# Nanobody variants against a DUF2274 protein

The target is a DUF2274 domain-containing protein from Alphaproteobacteria. The site combines its N-terminal loop with a helical surface of hydrophobic and charged residues.

Target sequence: MAKLKLGPLEDDKPVKISVELPAALHRDLIAYAEILGRESGQAVEPAKLIAPMIERFMATDRGFAKMRHAARSRSQPAGSAPPRGE

Starting nanobody: DVQLVESGGGLVQAGGSLRLSCAASGFLFFNHYMYWGRQAPGKGREWVSGISYFSTRIAYASSVKGRFTISRDNAKNTLYLQMNNLKPEDTALYYCVKRDKVDGGGGGSGEYYFYWGQGTQVTVSS

This is the structural model for those sequences.
Amino acid sequence: MAKLKLGPLEDDKPVKISVELPAALHRDLIAYAEILGRESGQAVEPAKLIAPMIERFMATDRGFAKMRHAARSRSQPAGSAPPRGE
Amino acid sequence: DVQLVESGGGLVQAGGSLRLSCAASGFLFFNHYMYWGRQAPGKGREWVSGISYFSTRIAYASSVKGRFTISRDNAKNTLYLQMNNLKPEDTALYYCVKRDKVDGGGGGSGEYYFYWGQGTQVTVSS
Repeated sequence: MAKLKLGPLEDDKPVKISVELPAALHRDLIAYAEILGRESGQAVEPAKLIAPMIERFMATDRGFAKMRHAARSRSQPAGSAPPRGE
Repeated sequence: DVQLVESGGGLVQAGGSLRLSCAASGFLFFNHYMYWGRQAPGKGREWVSGISYFSTRIAYASSVKGRFTISRDNAKNTLYLQMNNLKPEDTALYYCVKRDKVDGGGGGSGEYYFYWGQGTQVTVSS
């Protein structure tokens, strides 16, 4: 069988971190997972929601998006455009 | 039960366009990176494009960059691939691919696993 080539995204191996959450926030995360589970008909593990929640928060933070764009422009050749979105 | 159902393939002349769709069900779609892969006749599978949870990270194989556009609609649980300026070399069975994470043993980082759909055939004639 031919070997499967590496995926098109760069090295994105998972990184483990440990954090403490306030108990009320942890209860809210569990509740959110339960609501999603009922609406989708699929069991949802609360911890697996954290990564997409972080991405969504950062994607909608206009101040961060502005600062990130400025940093990329300093690192890119003249005339380059930012990566295309959706 | 996880399902990935690709559609939109067909026969098209070189220079033409097609739009592939992948209807996803049986999992929380927004909670996964998604990919398109393909397999040309007599060749191994290769990655075409990938997209993060909310489209903030997108990548393409060098052979399709500038011609193909990946996108996702999380409200519709659907992944798309717009293919423009198609070439005979793009002839392949195109797969929708879901990325899963499984925790690694021994206290190390986990690994990713990939669930591949059934595929939709794209044939580009000269």

Numbering is sequential along each chain and follows no antibody scheme. All structures, and all verdicts on how a change affects binding, are computed rather than measured. Each variant is built from and compared with the parent, the best design so far. Residues belong to the nanobody unless identified as the target's.

## 1. Positions 54 and 109

Changing phenylalanine 54 to tyrosine and serine 109 to glycine leaves computed binding about level. In CDR2, either ring lies against target Pro52, Glu55 and Arg56, and the backbone hydrogen bond to that glutamate persists, so the added hydroxyl appears to offer little. Position 109 in CDR3 only grazes the target. Neither change is kept.

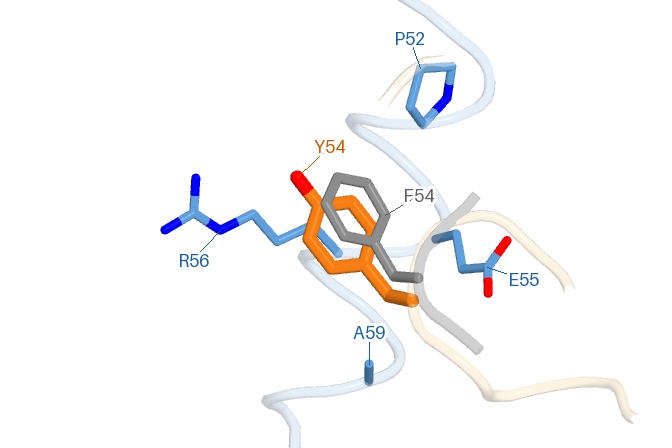
Phenylalanine 54 (gray) to tyrosine (orange), with target Pro52, Glu55, Arg56 and Ala59 in blue. These views use one predicted model apiece and draw its polar contacts as dashes; the discussion ignores those that don't recur across predictions.

## 2. Positions 35 and 99

With tyrosine 35 changed to phenylalanine and arginine 99 to aspartate, the variant is predicted to bind worse. Phe35 in CDR1 keeps target Pro8 but loses Leu9. In CDR3, Arg99 forms a salt bridge with target Asp12, which a short, negative aspartate cannot replace. Either loss could be responsible, and the parent stays.

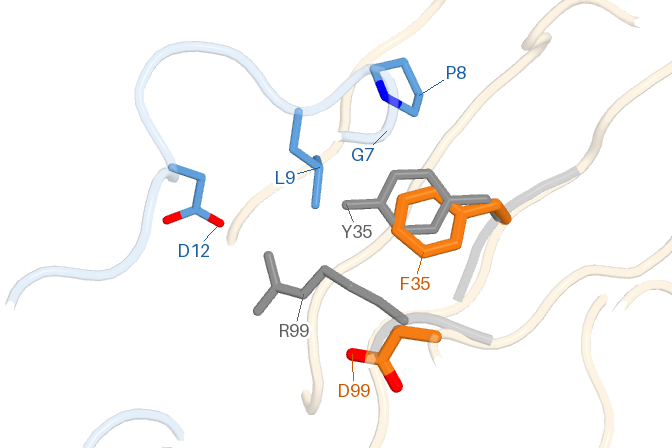
Tyrosine 35 to phenylalanine and arginine 99 to aspartate, with target Gly7, Pro8, Leu9 and Asp12.

## 3. Positions 31 and 109

Asparagine 31 becomes leucine, serine 109 becomes glycine, and computed binding goes up. In CDR1, polar Asn31 only brushes the target, whereas leucine settles against target Leu49 and Pro52, a natural hydrophobic match. Gly109 remains peripheral and brings no gain in variant 1, making leucine the likelier cause, though it is not tested alone. Both changes carry forward.

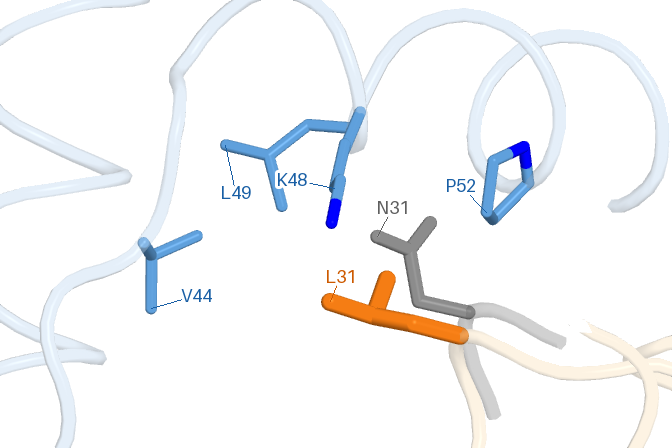
Asparagine 31 to leucine, with target Val44, Lys48, Leu49 and Pro52.

## 4. Positions 31 and 50

Changing leucine 31 to valine and glycine 50 to serine is expected to hurt. The shorter valine reaches target Pro52 but not Leu49, suggesting that length matters alongside hydrophobicity. Ser50 in CDR2 finds no stable partner. The pose also shifts, and Tyr112 loses its hydrogen bond to the target's Asp12 backbone. The parent is retained.

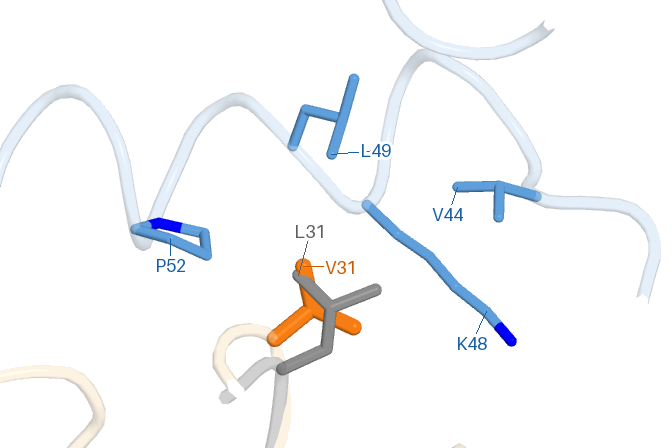
Leucine 31 to valine, with target Val44, Lys48, Leu49 and Pro52.

## 5. Positions 109 and 113

This variant takes glycine 109 to asparagine and tyrosine 113 to glycine and is less likely to bind, by the model. Tyr113 in CDR3 both rests against and hydrogen-bonds to target Lys3; glycine does neither, and Asn109 adds no lasting contact. The pose shifts and neighboring Tyr112 loses target Asp12 and Lys13, perhaps because the loop is less well supported. Both changes are dropped.

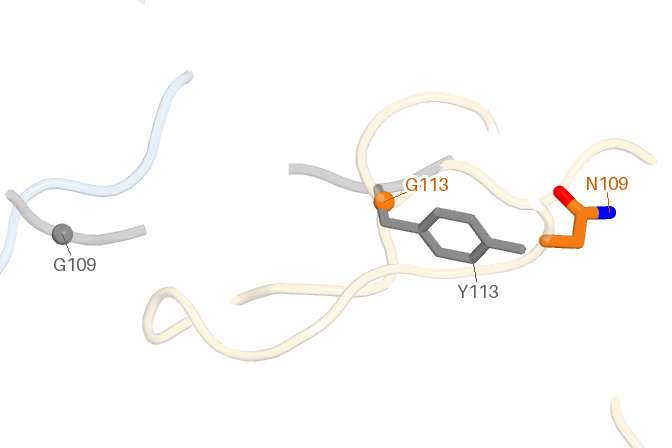
Glycine 109 to asparagine and tyrosine 113 to glycine, with the parent laid onto the new pose.

## 6. Positions 53 and 59

When tyrosine 53 changes to aspartate and alanine 59 to asparagine, computed binding goes down sharply. The Tyr53 ring in CDR2 covers target Ala51, Pro52 and Glu55. Aspartate gives up that cover and brings negative charge near the glutamate, which probably outweighs its backbone hydrogen bond there. Asn59, also in CDR2, still touches target Leu9. The parent stands.

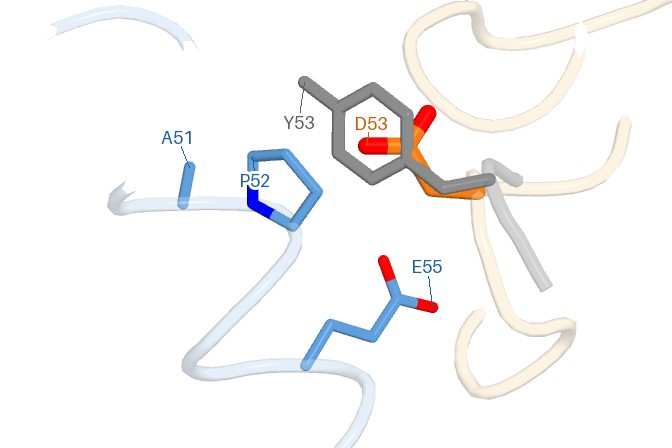
Tyrosine 53 to aspartate, with target Ala51, Pro52 and Glu55.

## 7. Positions 32 and 101

Changing histidine 32 to tyrosine and lysine 101 to isoleucine is expected to help. His32 in CDR1 has no steady partner, while the larger tyrosine reaches target Lys48. Position 101 in CDR3 keeps target Pro14, whose nonpolar ring may suit isoleucine better than lysine. Arg99 also gains a salt bridge with target Glu10. The credit cannot be divided, and both changes enter the parent.

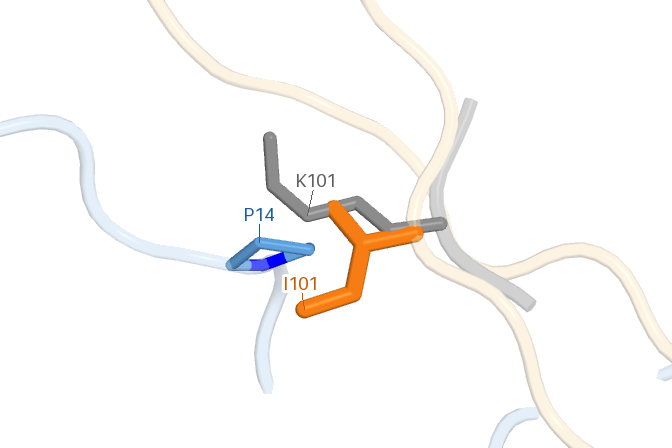
Lysine 101 to isoleucine, with target Pro14.

## 8. Positions 53 and 110

With tyrosine 53 changed to lysine and glycine 110 to valine, the variant is far less likely to bind, by the model. No reliable pose emerges, so its contacts cannot be read. Losing the ring over the target helix is a plausible cause, as in variant 6, although valine could also restrict CDR3 near target Lys13 and Pro14. Neither change survives.

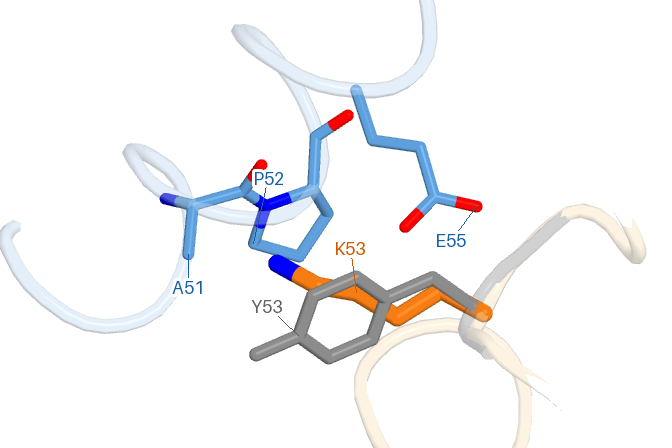
Tyrosine 53 to lysine, laid onto the parent's pose, with target Ala51, Pro52 and Glu55.

## 9. Positions 55 and 111

Serine 55 to isoleucine, paired with glutamate 111 to serine, gives a variant predicted to bind much worse. In CDR2, position 55 trades a faint contact with target Glu55 for a closer one with Glu86, while position 111 in CDR3 still only skims target Pro14. Framework Trp47 loses its hydrogen bond to the target's Leu6 backbone, but these differences hardly explain so large a drop. The parent stays.

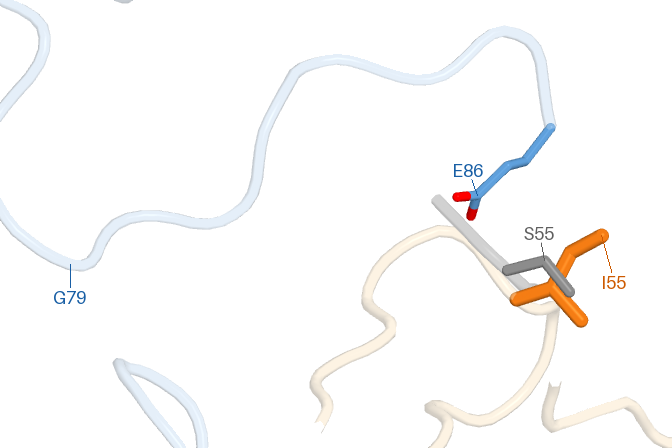
Serine 55 to isoleucine, with target Gly79 and Glu86.

## 10. Positions 27 and 56

Changing phenylalanine 27 to aspartate and threonine 56 to isoleucine is expected to make little difference. Position 27 in CDR1 scarcely meets target Gln42 either way. In CDR2, isoleucine forfeits threonine's hydrogen bond to target Glu55 but stays against it and adds target Ala59, possibly an even trade. The parent is unchanged.

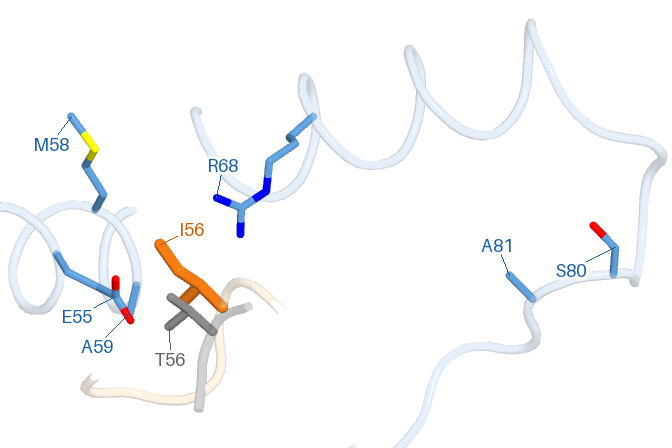
Threonine 56 to isoleucine, with target Glu55, Met58, Ala59 and Arg68.

## 11. Positions 30 and 35

Phenylalanine 30 becomes isoleucine, tyrosine 35 becomes alanine, and computed binding goes down. Tyr35 spans target Gly7, Pro8 and Leu9, all beyond the reach of alanine's methyl group. Position 30 in CDR1 makes only light contact before and after, so the missing tyrosine is the stronger suspect. The variant is set aside.

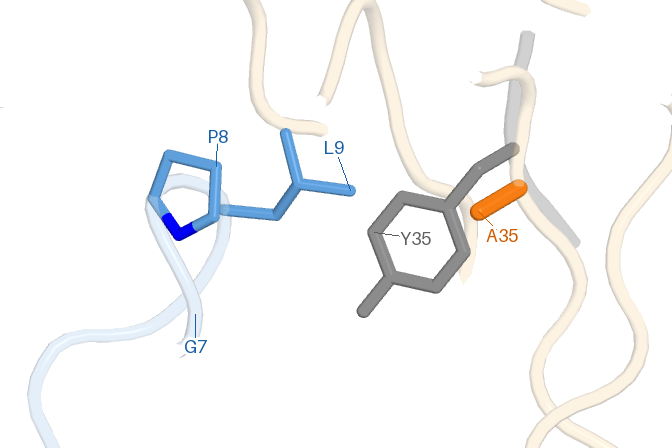
Tyrosine 35 to alanine, with target Gly7, Pro8 and Leu9.

## 12. Positions 33 and 56

Changing tyrosine 33 to lysine and threonine 56 to histidine is expected to hurt badly. In CDR1, position 33 leaves target Leu9 for a salt bridge with Asp12, and the hydrogen bond from position 56 moves from target Glu55 to Arg68. The pose shifts, with Tyr35 losing target Gly7 and Pro8. The new polar pairings apparently cannot repay the disturbed fit along the loop, and the parent is retained.

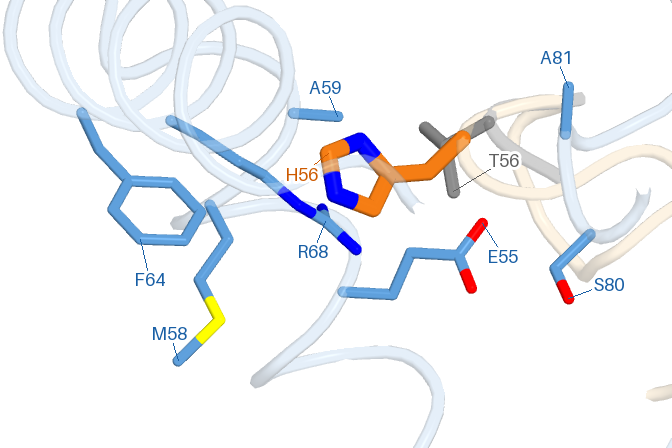
Threonine 56 to histidine, with target Glu55, Ala59, Phe64 and Arg68.

## 13. Positions 52 and 112

Taking serine 52 to valine and tyrosine 112 to threonine sends computed binding far down. Val52 in CDR2 touches target Leu9 and Glu55 but lacks the hydroxyl that bonds serine to the glutamate. In CDR3, Tyr112 stretches across target Leu6, Glu10, Lys13 and Pro14, whereas threonine just grazes the proline. The pose shifts, and salt bridges to target Glu10 and Lys48 disappear. Both changes may contribute; neither is kept.

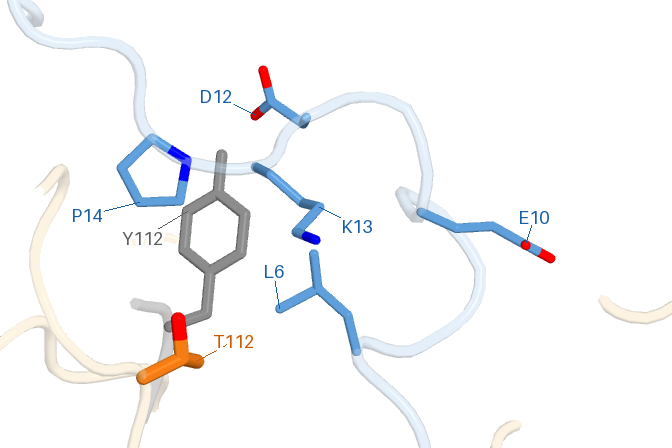
Tyrosine 112 to threonine, with target Leu6, Glu10, Asp12, Lys13 and Pro14.

## 14. Positions 26 and 28

With glycine 26 changed to leucine and leucine 28 to threonine, the variant is predicted to bind better. Leu28 in CDR1 lies against target Ser40 and Val44. Threonine instead hydrogen-bonds to that serine and touches target Leu36, so its hydroxyl and methyl seem suited to this mixed surface. Phe30 and Leu31 gain helical contacts too, while Leu26 stays at the rim. Both changes carry forward, their separate effects unknown.

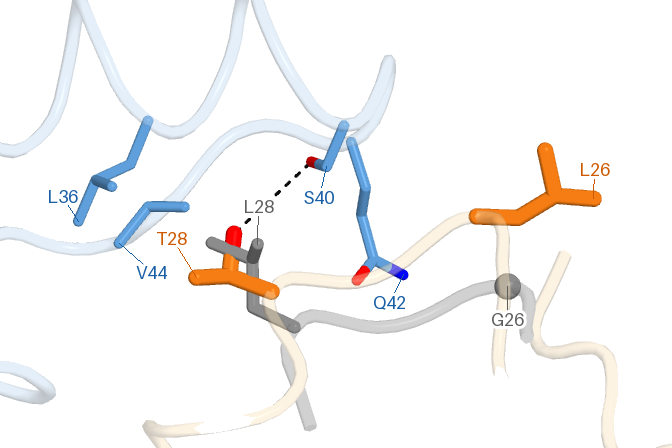
Leucine 28 to threonine and glycine 26 to leucine, with target Leu36, Ser40, Gln42 and Val44.

## 15. Positions 52 and 59

Changing serine 52 to arginine and alanine 59 to aspartate makes binding much less likely, by the model. Arg52 replaces a hydrogen bond to target Glu55 with a salt bridge, but may be too bulky here. Asp59 loses target Pro8 and sets a charge against hydrophobic Leu9, probably at a cost. Thr28 also parts from target Leu36 and Ser40. The parent stands.

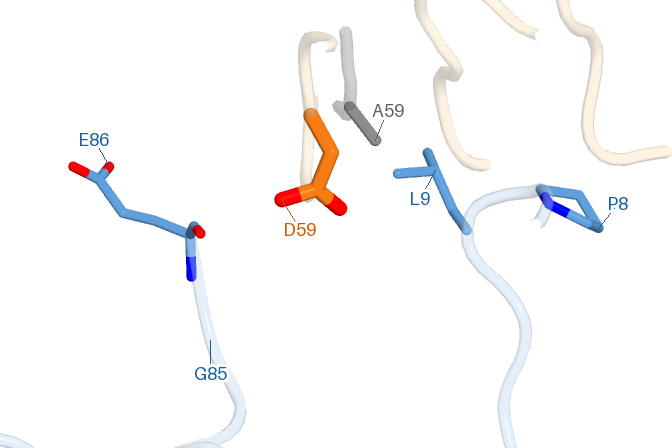
Alanine 59 to aspartate, with target Pro8, Leu9, Gly85 and Glu86.

## 16. Positions 33 and 52

Tyrosine 33 to methionine, together with serine 52 to glutamate, is expected to hurt. Methionine preserves the contact with target Leu9. Glu52 loses the hydrogen bond to target Glu55 and places a like charge beside it, a plausible source of repulsion. Arg99 also loses its salt bridge with target Glu10. Both changes are dropped.

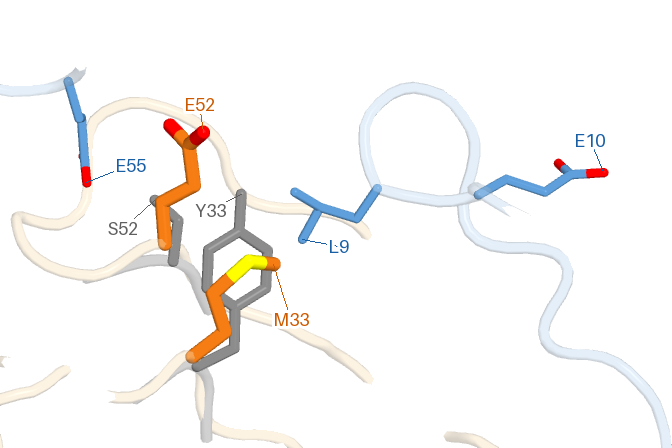
Serine 52 to glutamate and tyrosine 33 to methionine, with target Leu9, Glu10 and Glu55.

## What the target wants

Variant 14 is the best design overall, carrying Leu26, Thr28, Leu31, Tyr32, Ile101 and Gly109. It is predicted to bind far better than the start, with moderate confidence in the modelled interface.

Final nanobody: DVQLVESGGGLVQAGGSLRLSCAASLFTFFLYYMYWGRQAPGKGREWVSGISYFSTRIAYASSVKGRFTISRDNAKNTLYLQMNNLKPEDTALYYCVKRDIVDGGGGGGGEYYFYWGQGTQVTVSS

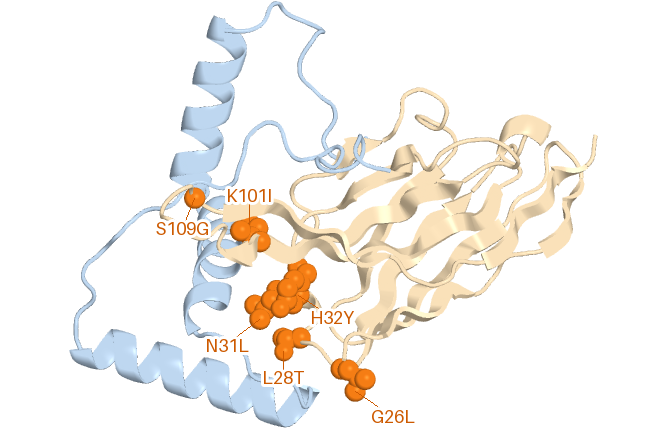
The final complex, with the target pale blue, the nanobody pale orange and side chains that differ from the start as orange spheres.

Because the changes come in pairs, preferences at single positions are inferences. On the target helices, the predictions favor a hydrophobic side chain with leucine's reach at 31, a small hydrogen-bonding one at 28, and aromatic rings at 32, 53 and 54. Beside target Glu55, they favor the compact hydroxyl of Ser52, while position 56 accepts threonine or isoleucine.

Along the target's N-terminal loop, they favor tyrosines at 33, 35, 112 and 113, nonpolar Ala59 and Ile101, and positive Arg99 facing the acidic residues. Framework Trp47 and Trp116 also line this loop, though neither is varied.

The predictions argue against charge at 52, 53 or 59 and against trimming the rings that cover the loop. A new salt bridge is no assurance of better computed binding when the surrounding fit suffers.